# Fitting a helical minibinder to a blue copper domain

The target, a blue (type 1) copper domain-containing protein from Actinomycetes, presents a surface built largely from loops, where hydrophobic side chains lie among charges and backbone groups. A binder has to cover the greasy parts without stranding the polar ones away from water or a partner.

Target sequence: MALAAGAGVIMLAACGSTGSAGPAASGGTPAGSMPGMHMPKAAAQPGKAVAANTVAIKNFAFAPAAVTVRVGTTVTWTNTDEEPHTVSATSGPFHSGALINGATYRYTFTKPGQYQYLCTIHPFMHGNVVVTQ

Starting binder, 68 residues: SSFSSMSAEEIEERFREMFREYMRRVVRRLLKSMDPKSPEFEEELEKESREFQAEFEAMLKAEAEAAS

The predicted pose of the binder on its target:
Amino acid sequence: MALAAGAGVIMLAACGSTGSAGPAASGGTPAGSMPGMHMPKAAAQPGKAVAANTVAIKNFAFAPAAVTVRVGTTVTWTNTDEEPHTVSATSGPFHSGALINGATYRYTFTKPGQYQYLCTIHPFMHGNVVVTQ
Amino acid sequence: SSFSSMSAEEIEERFREMFREYMRRVVRRLLKSMDPKSPEFEEELEKESREFQAEFEAMLKAEAEAAS
């Protein structure tokens, strides 16, 4: 688990990238190095992205975990948990800061692409915004 | 040892449960002394998150060594 999960090395930065991943290593994570807590399993898969421009942060998750929008769309996140969370791109331009209960964060996507993000306080919480033309 | 018999998925779930509990206590403590809108509040939470992850990894290594 070296990980520096906080490093997003995990990260993988990581990415639920679409490559042809090798076979899923079910249970094959090397025990001594840590499960991939860097946690890409929850990384939202682009093929399941829902057309929506609002995301709730609820029960330590982003709901929907993957959304798809067109260029020019503003996405709004609302934290409905008592705990604070962040919306932080793993390699992109947005970072909300700590969102306390009831706080919102908005970001307008001006370039197409896939934007993986996570909560930097609870890094197992992952989301994805797919932005199309 | 309790981790040496667990699958990777079970270890991840146990980590998430312990992580949530730990960080909930950290948040309560910090709110007694910090403005939650301050950058320092987020920075301290992120630091505690990294420290917990490092401690969990150390615990996994220690259990693996004790089992060998």

On the binder's first helix, Phe19 rests against target Ile121 through Phe124, and Arg24 forms a salt bridge with target Glu83. The second helix runs past target Pro84, Gly97, Thr120 and Ile121. All structures and outcomes here are computed, with each verdict resting on a prediction model's score for the interface rather than on an experiment.

## E46F and E57Y

This pair of second-helix mutations is far inferior to the start by the score. Binder Glu46 had hydrogen-bonded to target Thr120, which a phenylalanine side chain cannot do, while Glu57 had no regular partner. The lost bond is a plausible cause, but no reliable pose emerges to check it.

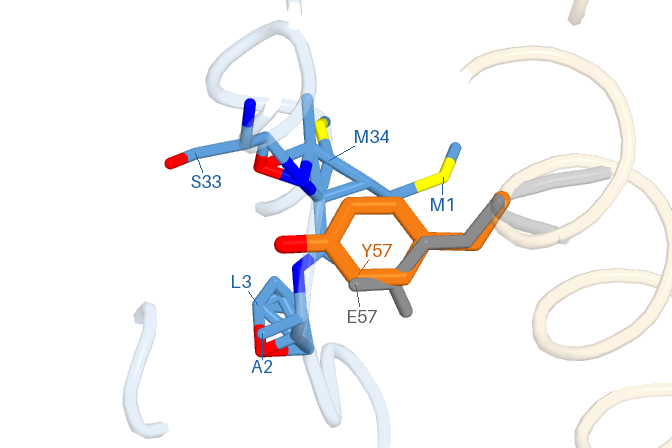
E57Y laid onto the earlier pose near target Leu3 and Met34, with the old side chain gray, the new one orange and target residues blue. These views use one predicted model apiece and draw its polar contacts as dashes; the text counts only contacts that most of the models share.

## R16H

R16H, on the first helix, leaves the score about level and is not kept. The pose shifts, but histidine lies against target Phe124 as arginine did, suggesting that this contact does not require arginine.

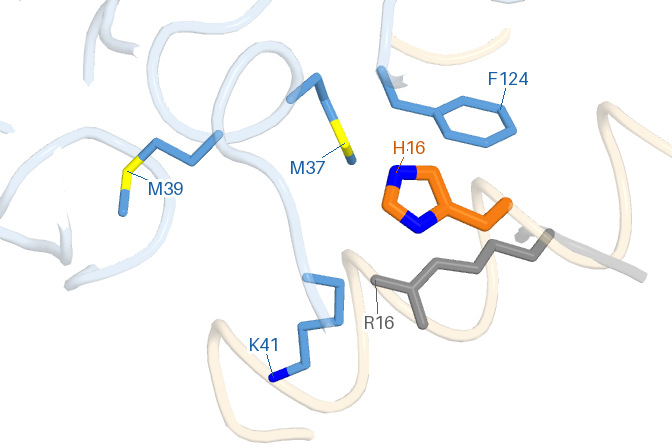
R16H beside target Lys41 and Phe124.

## S49A and E57K

With S49A and E57K, the design is inferior by the score. Alanine lacks the hydroxyl through which binder Ser49, on the second helix, bonded to the backbone of target Ile121. That loss may matter, though the new pose is uncertain and the charge reversal could contribute.

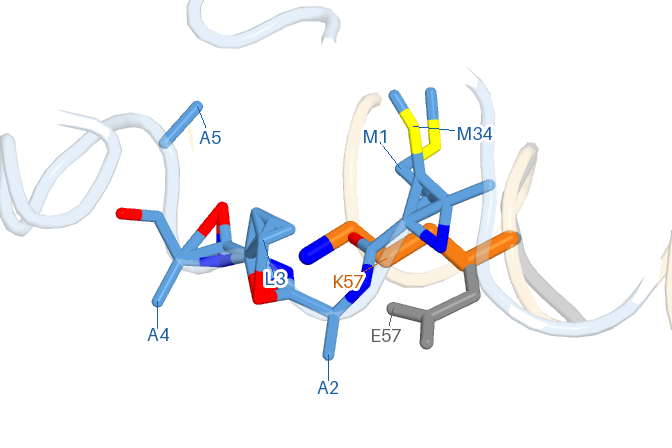
E57K laid onto the earlier pose near target Leu3 and Met34.

## E12D and E57Q

The score hardly moves for E12D with E57Q, and neither is retained. On the first helix, Glu12 had leaned on target Met39; in a shifted pose, the shorter aspartate only grazes target Pro40. Binder position 57 still lacks a steady partner.

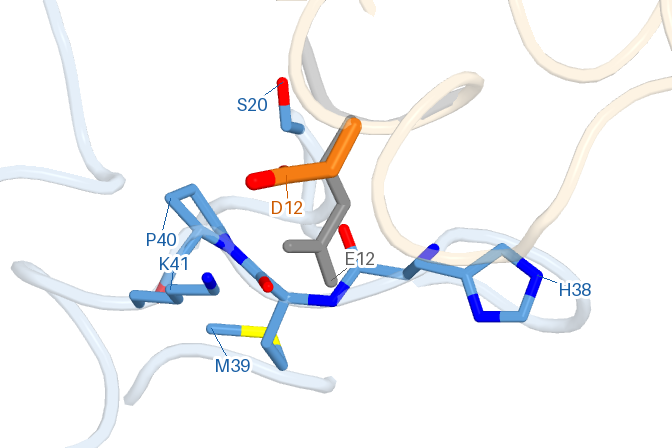
E12D near target Met39 and Pro40, with the old binder laid onto the new pose.

## R20P and E42I

Combining R20P with E42I gives an inferior score. Binder Arg20 had covered target Phe60 and Phe124, and Glu42 had hydrogen-bonded to target His95. Proline probably disturbs the first helix and isoleucine cannot make that bond, but the model offers no dependable placement.

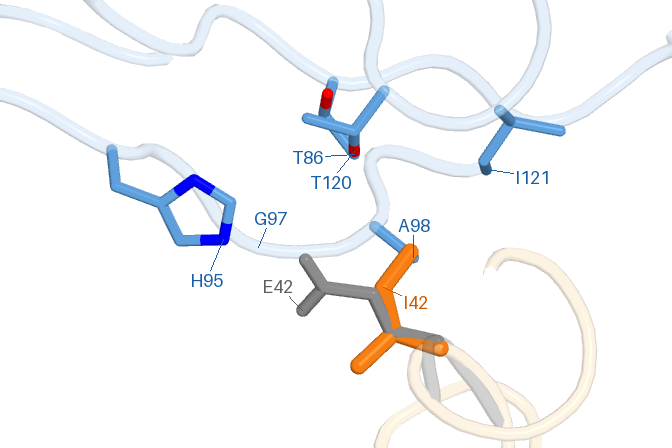
E42I laid onto the earlier pose near target Thr86, His95 and Gly97.

## E46D and E57D

Shortening two glutamates through E46D and E57D proves far inferior by the score. No trustworthy pose results. Since charge is preserved, reach may be the issue, perhaps between binder position 46 and target Thr120.

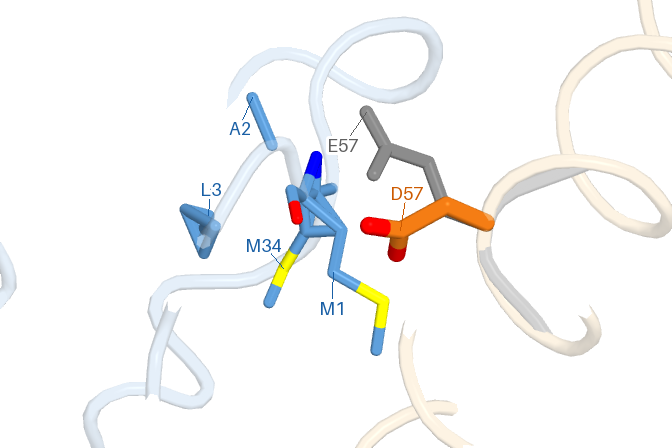
E57D laid onto the earlier pose near target Leu3 and Met34.

## E9H and E42A

E9H with E42A roughly ties the start and is set aside. Binder position 9, on the first helix, stays out of steady contact. In a different pose, Ala42 on the second helix meets target Gly97 and Ala98 without the bond to target His95, which therefore looks dispensable.

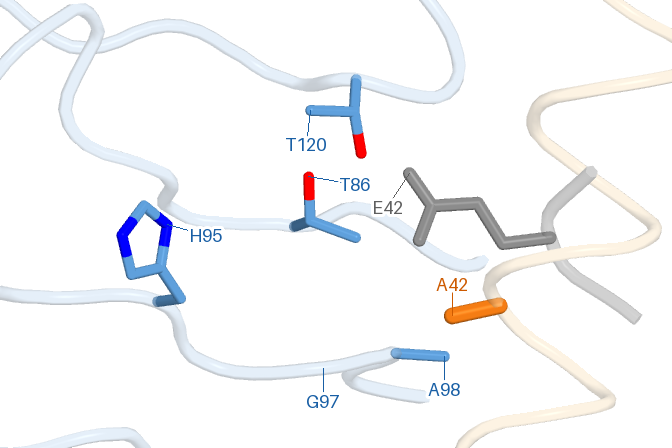
E42A beside target His95, Gly97 and Ala98.

## E9Q and S49D

By the score, E9Q plus S49D is far inferior. The pose is unresolved, but binder Glu9 had no steady contact to lose, so suspicion falls on Asp49. Its carboxylate cannot donate a hydrogen bond as serine can, and would bring charge against hydrophobic target Ile121.

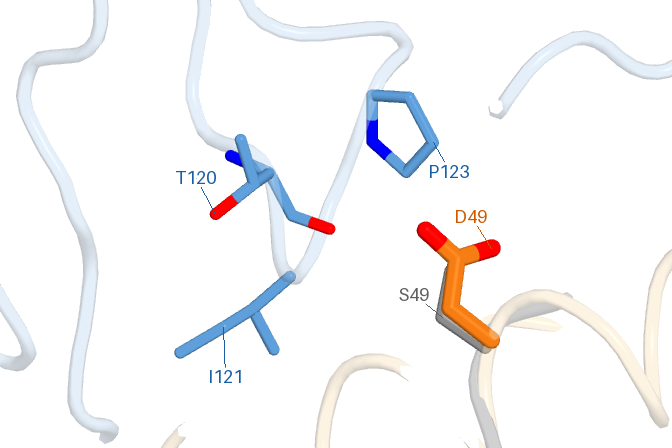
S49D laid onto the earlier pose near target Thr120, Ile121 and Pro123.

## A8E and E57S

A8E with E57S is superior by the score and becomes the best design so far. Binder position 8 gives up a faint contact with target Pro35, while Ser57 brushes target Thr29 and Met34. As the pose shifts, binder Gln53 gains packing on target Met37, and binder Phe56 on target Met34. A smaller residue at 57 may let these methionines approach, though neither mutation is tested alone.

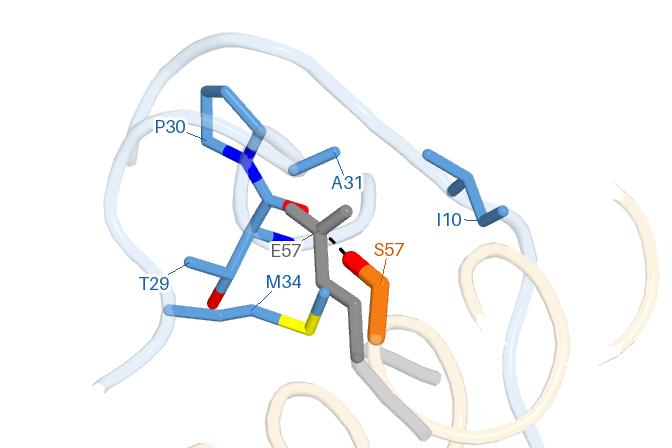
E57S near target Thr29 and Met34, with the old binder laid onto the new pose.

## I11V and E46T

Adding I11V and E46T makes the design inferior by the score. On the first helix, Val11 loses isoleucine's contact with target Pro35, while binder Thr46 scarcely reaches target Thr120 and no longer bonds to it. Both side chains may be too short.

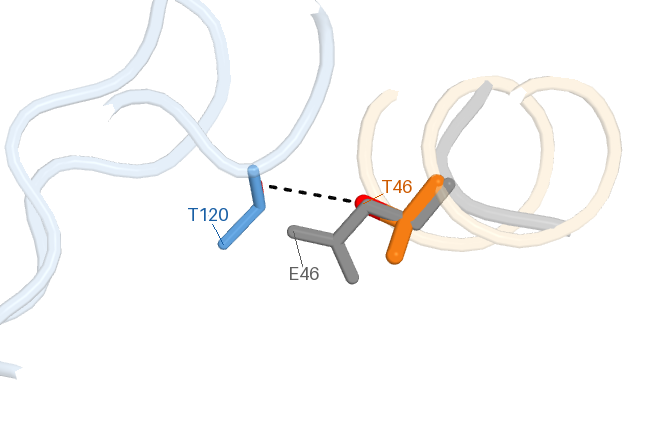
E46T beside target Thr120, with the old binder laid onto the new pose.

## S49M and K61Q

The score rates S49M with K61Q far inferior. No convincing pose is found. Methionine may be too bulky for serine's place against target Ile121, and binder Lys61, late in the second helix, had contacts with target Gly27 and Gly28 that may also suffer.

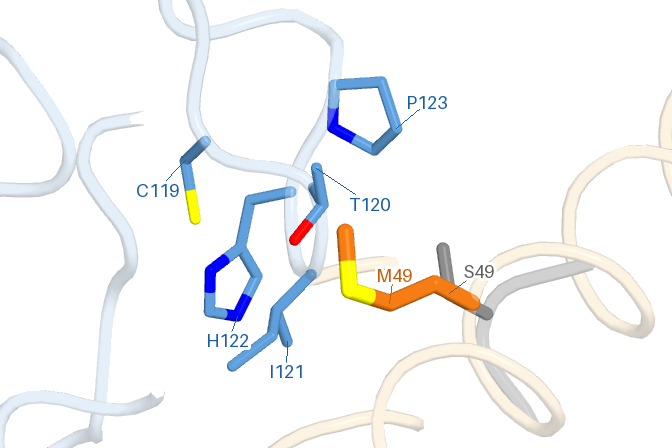
S49M laid onto the earlier pose near target Thr120, Ile121 and His122.

## E12Q

On its own, E12Q is inferior by the score. The binder side chain moves from target Pro35 and Gly36 to Met39, and binder Phe56 loses target Met34. The cost may come from this rearrangement more than from glutamine itself.

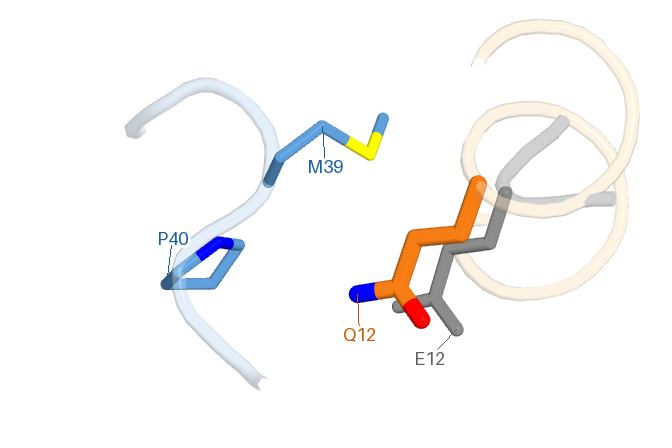
E12Q near target Met39 and Pro40, with the old binder laid onto the new pose.

## L45V and Q53L

A far inferior score follows from L45V and Q53L, both on the second helix. Binder Leu45 had spanned target Pro84 and Ile121, and Gln53 had lain against target Met37. Valine is shorter and less suited to a helix, which could explain the drop, but the pose is uncertain and either mutation may be responsible.

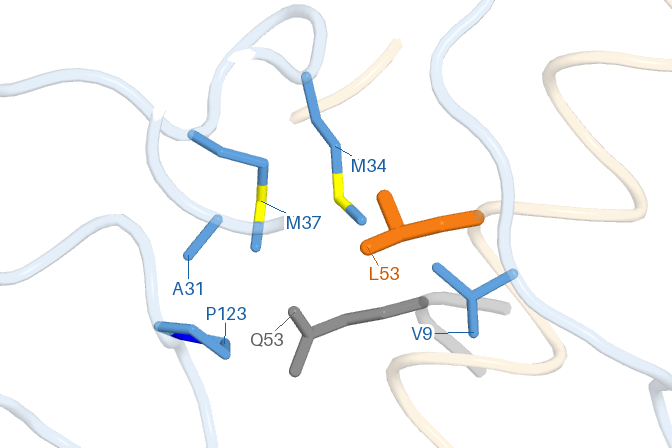
Q53L near target Met34, Met37 and Pro123.

## S49A and K61R

Together, S49A and K61R score as far inferior to the best design so far. In a different pose, binder Ala49 only skims target Ile121, without the backbone bond, and Arg61 lacks lysine's contacts with target Gly27 and Gly28. Either loss could contribute.

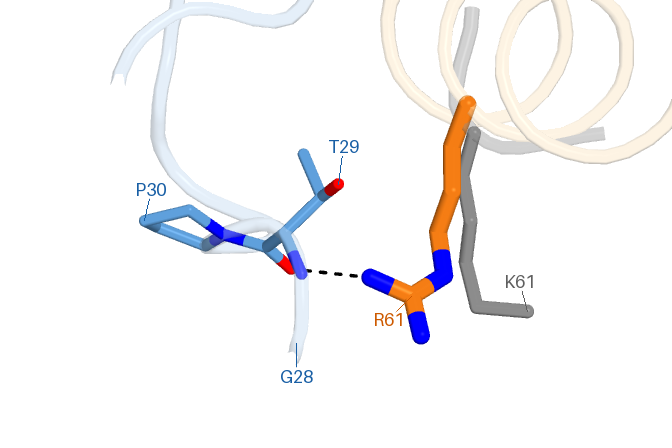
K61R near target Gly28, Thr29 and Pro30, with the old binder laid onto the new pose.

## E42T and K61R

Pairing E42T with K61R yields a superior score, and both are carried forward. Binder Thr42 stays against target Gly97 and trades the bond to target His95 for one to the backbone of Ala98. A short hydroxyl side chain plausibly suits this close approach. Binder Arg61 has no steady partner, but Arg24 and Gln53 gain packing on target Glu83 and Met34 respectively, so the credit is uncertain. Tolerance of K61R here points to S49A as the previous design's problem.

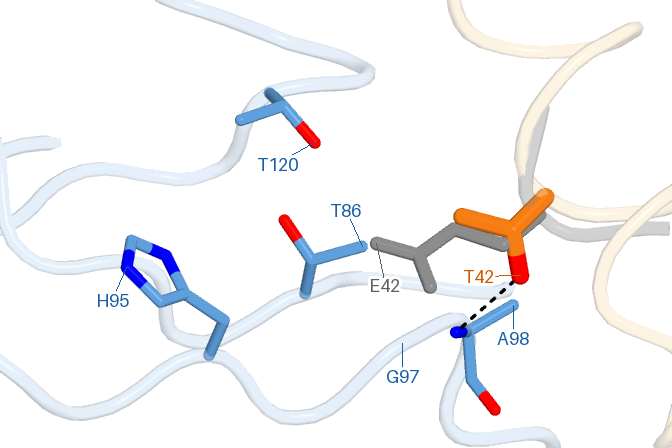
E42T beside target His95, Gly97 and Ala98.

## E12Q and R16E

E12Q combined with R16E is superior by the score, and both stay. Binder Arg16 had sat close to the like charge of target Lys41. In a different pose, Glu16 forms a salt bridge with that lysine and still lies on target Phe124. Binder Gln12 makes only glancing contacts and was unfavorable alone in an earlier background, so the charge reversal is the likelier source of the gain.

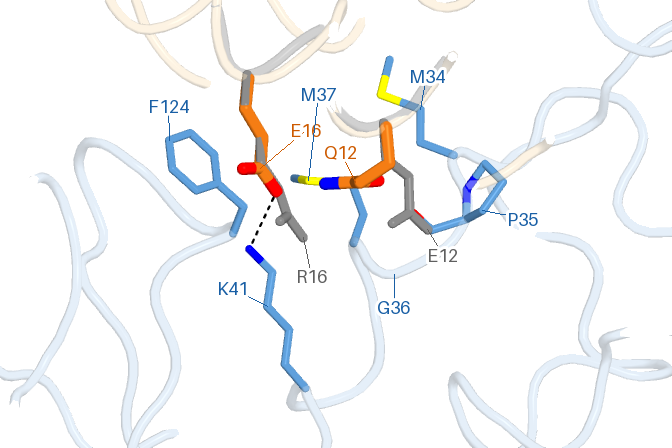
E12Q and R16E near target Met37, Lys41 and Phe124, with the old binder laid onto the new pose.

## R20K

The single mutation R20K earns a superior score and is kept. Binder Arg20 had by now touched only target Phe60, whereas lysine lies against both Phe60 and Phe124. Its flexible hydrocarbon stem may fit the rings better at the same charge. The shifted pose also brings binder Gln12 onto target Pro35 and binder Tyr22 onto target Leu3.

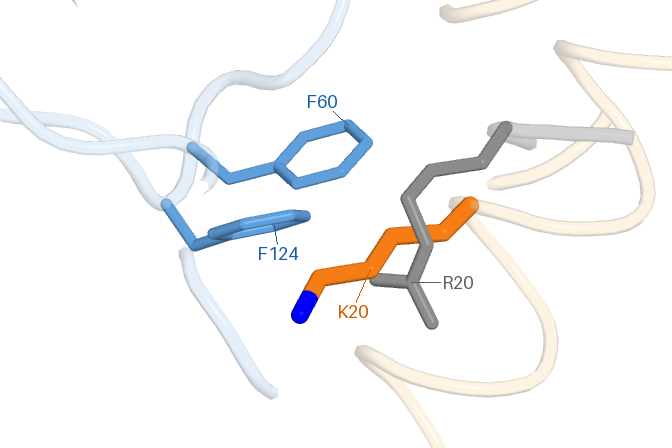
R20K beside target Phe60 and Phe124.

## F15Y and F19M

With F15Y and F19M on the first helix, the score is superior, making this the best design so far. Binder Tyr15 keeps target Met37, leaves Pro35 and hydrogen-bonds to His38, plausibly through its new hydroxyl. Flexible binder Met19 adds target His122 to Pro123 and Phe124. Binder Gln12 also moves its hydrogen bond from the backbone of target Gly36 to that of Met37, while binder Tyr22 leaves target Leu3. The mutations' contributions cannot be separated.

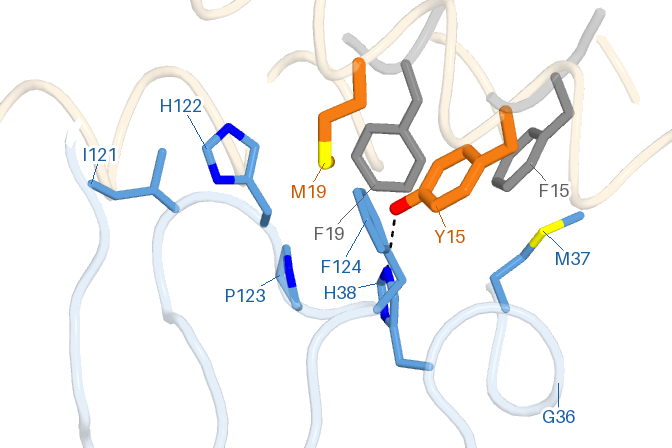
F15Y and F19M near target Met37, His38, His122 and Phe124.

## E46L and S49A

E46L with S49A comes out inferior by the score. The new side chains still rest on target Thr120 and Ile121, but their hydrogen bonds are gone, as is the one from binder Tyr15 to target His38. Packing alone appears a poor substitute here.

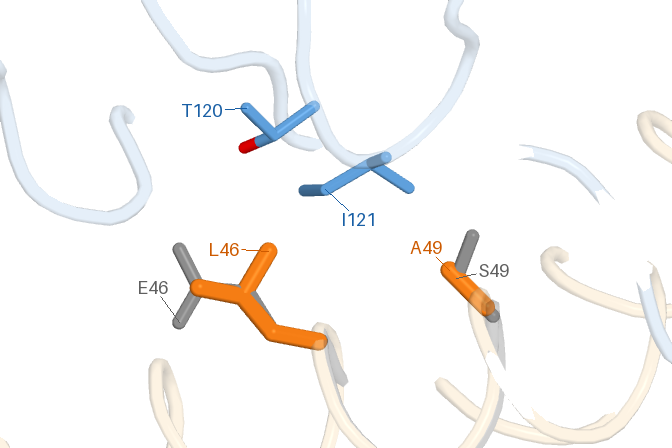
S49A and E46L beside target Thr120 and Ile121, with the old binder laid onto the new pose.

## What the predictions favor

The best design overall carries A8E, E12Q, F15Y, R16E, F19M, R20K, E42T, E57S and K61R. It is far superior to the start by the score, and its interface is predicted with confidence.

Final sequence: SSFSSMSEEEIQERYEEMMKEYMRRVVRRLLKSMDPKSPEFTEELEKESREFQAEFSAMLRAEAEAAS

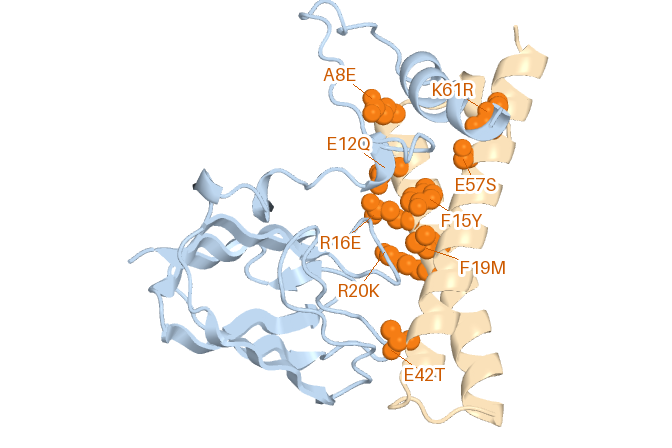
The whole final complex, with the target pale blue, the binder pale orange and side chains that differ from the start as orange spheres.

On the binder's first helix, the predictions favor complementary charges around hydrophobic packing. Glu16 pairs with target Lys41, and Arg24 with target Glu83. Between them, flexible Met19 and Lys20 cover target Pro123, Phe124 and Phe60, while binder Tyr15 offers target His38 a ring and a hydrogen bond.

On the second helix, they favor polar side chains of suitable length: Thr42 for the backbone of target Ala98, Glu46 for target Thr120, and Ser49 for the backbone of target Ile121. Binder Leu45 supplies hydrophobic contact with target Pro84 and Ile121, and binder Phe56 and the small Ser57 meet target Met37 and Met34.

Above all, the predictions argue against replacing binder Glu46 or Ser49. Every design that does so is inferior, although neither is ever mutated alone. More tentatively, they discourage proline within the first helix, a shorter side chain at binder position 45, and positive charge facing target Lys41.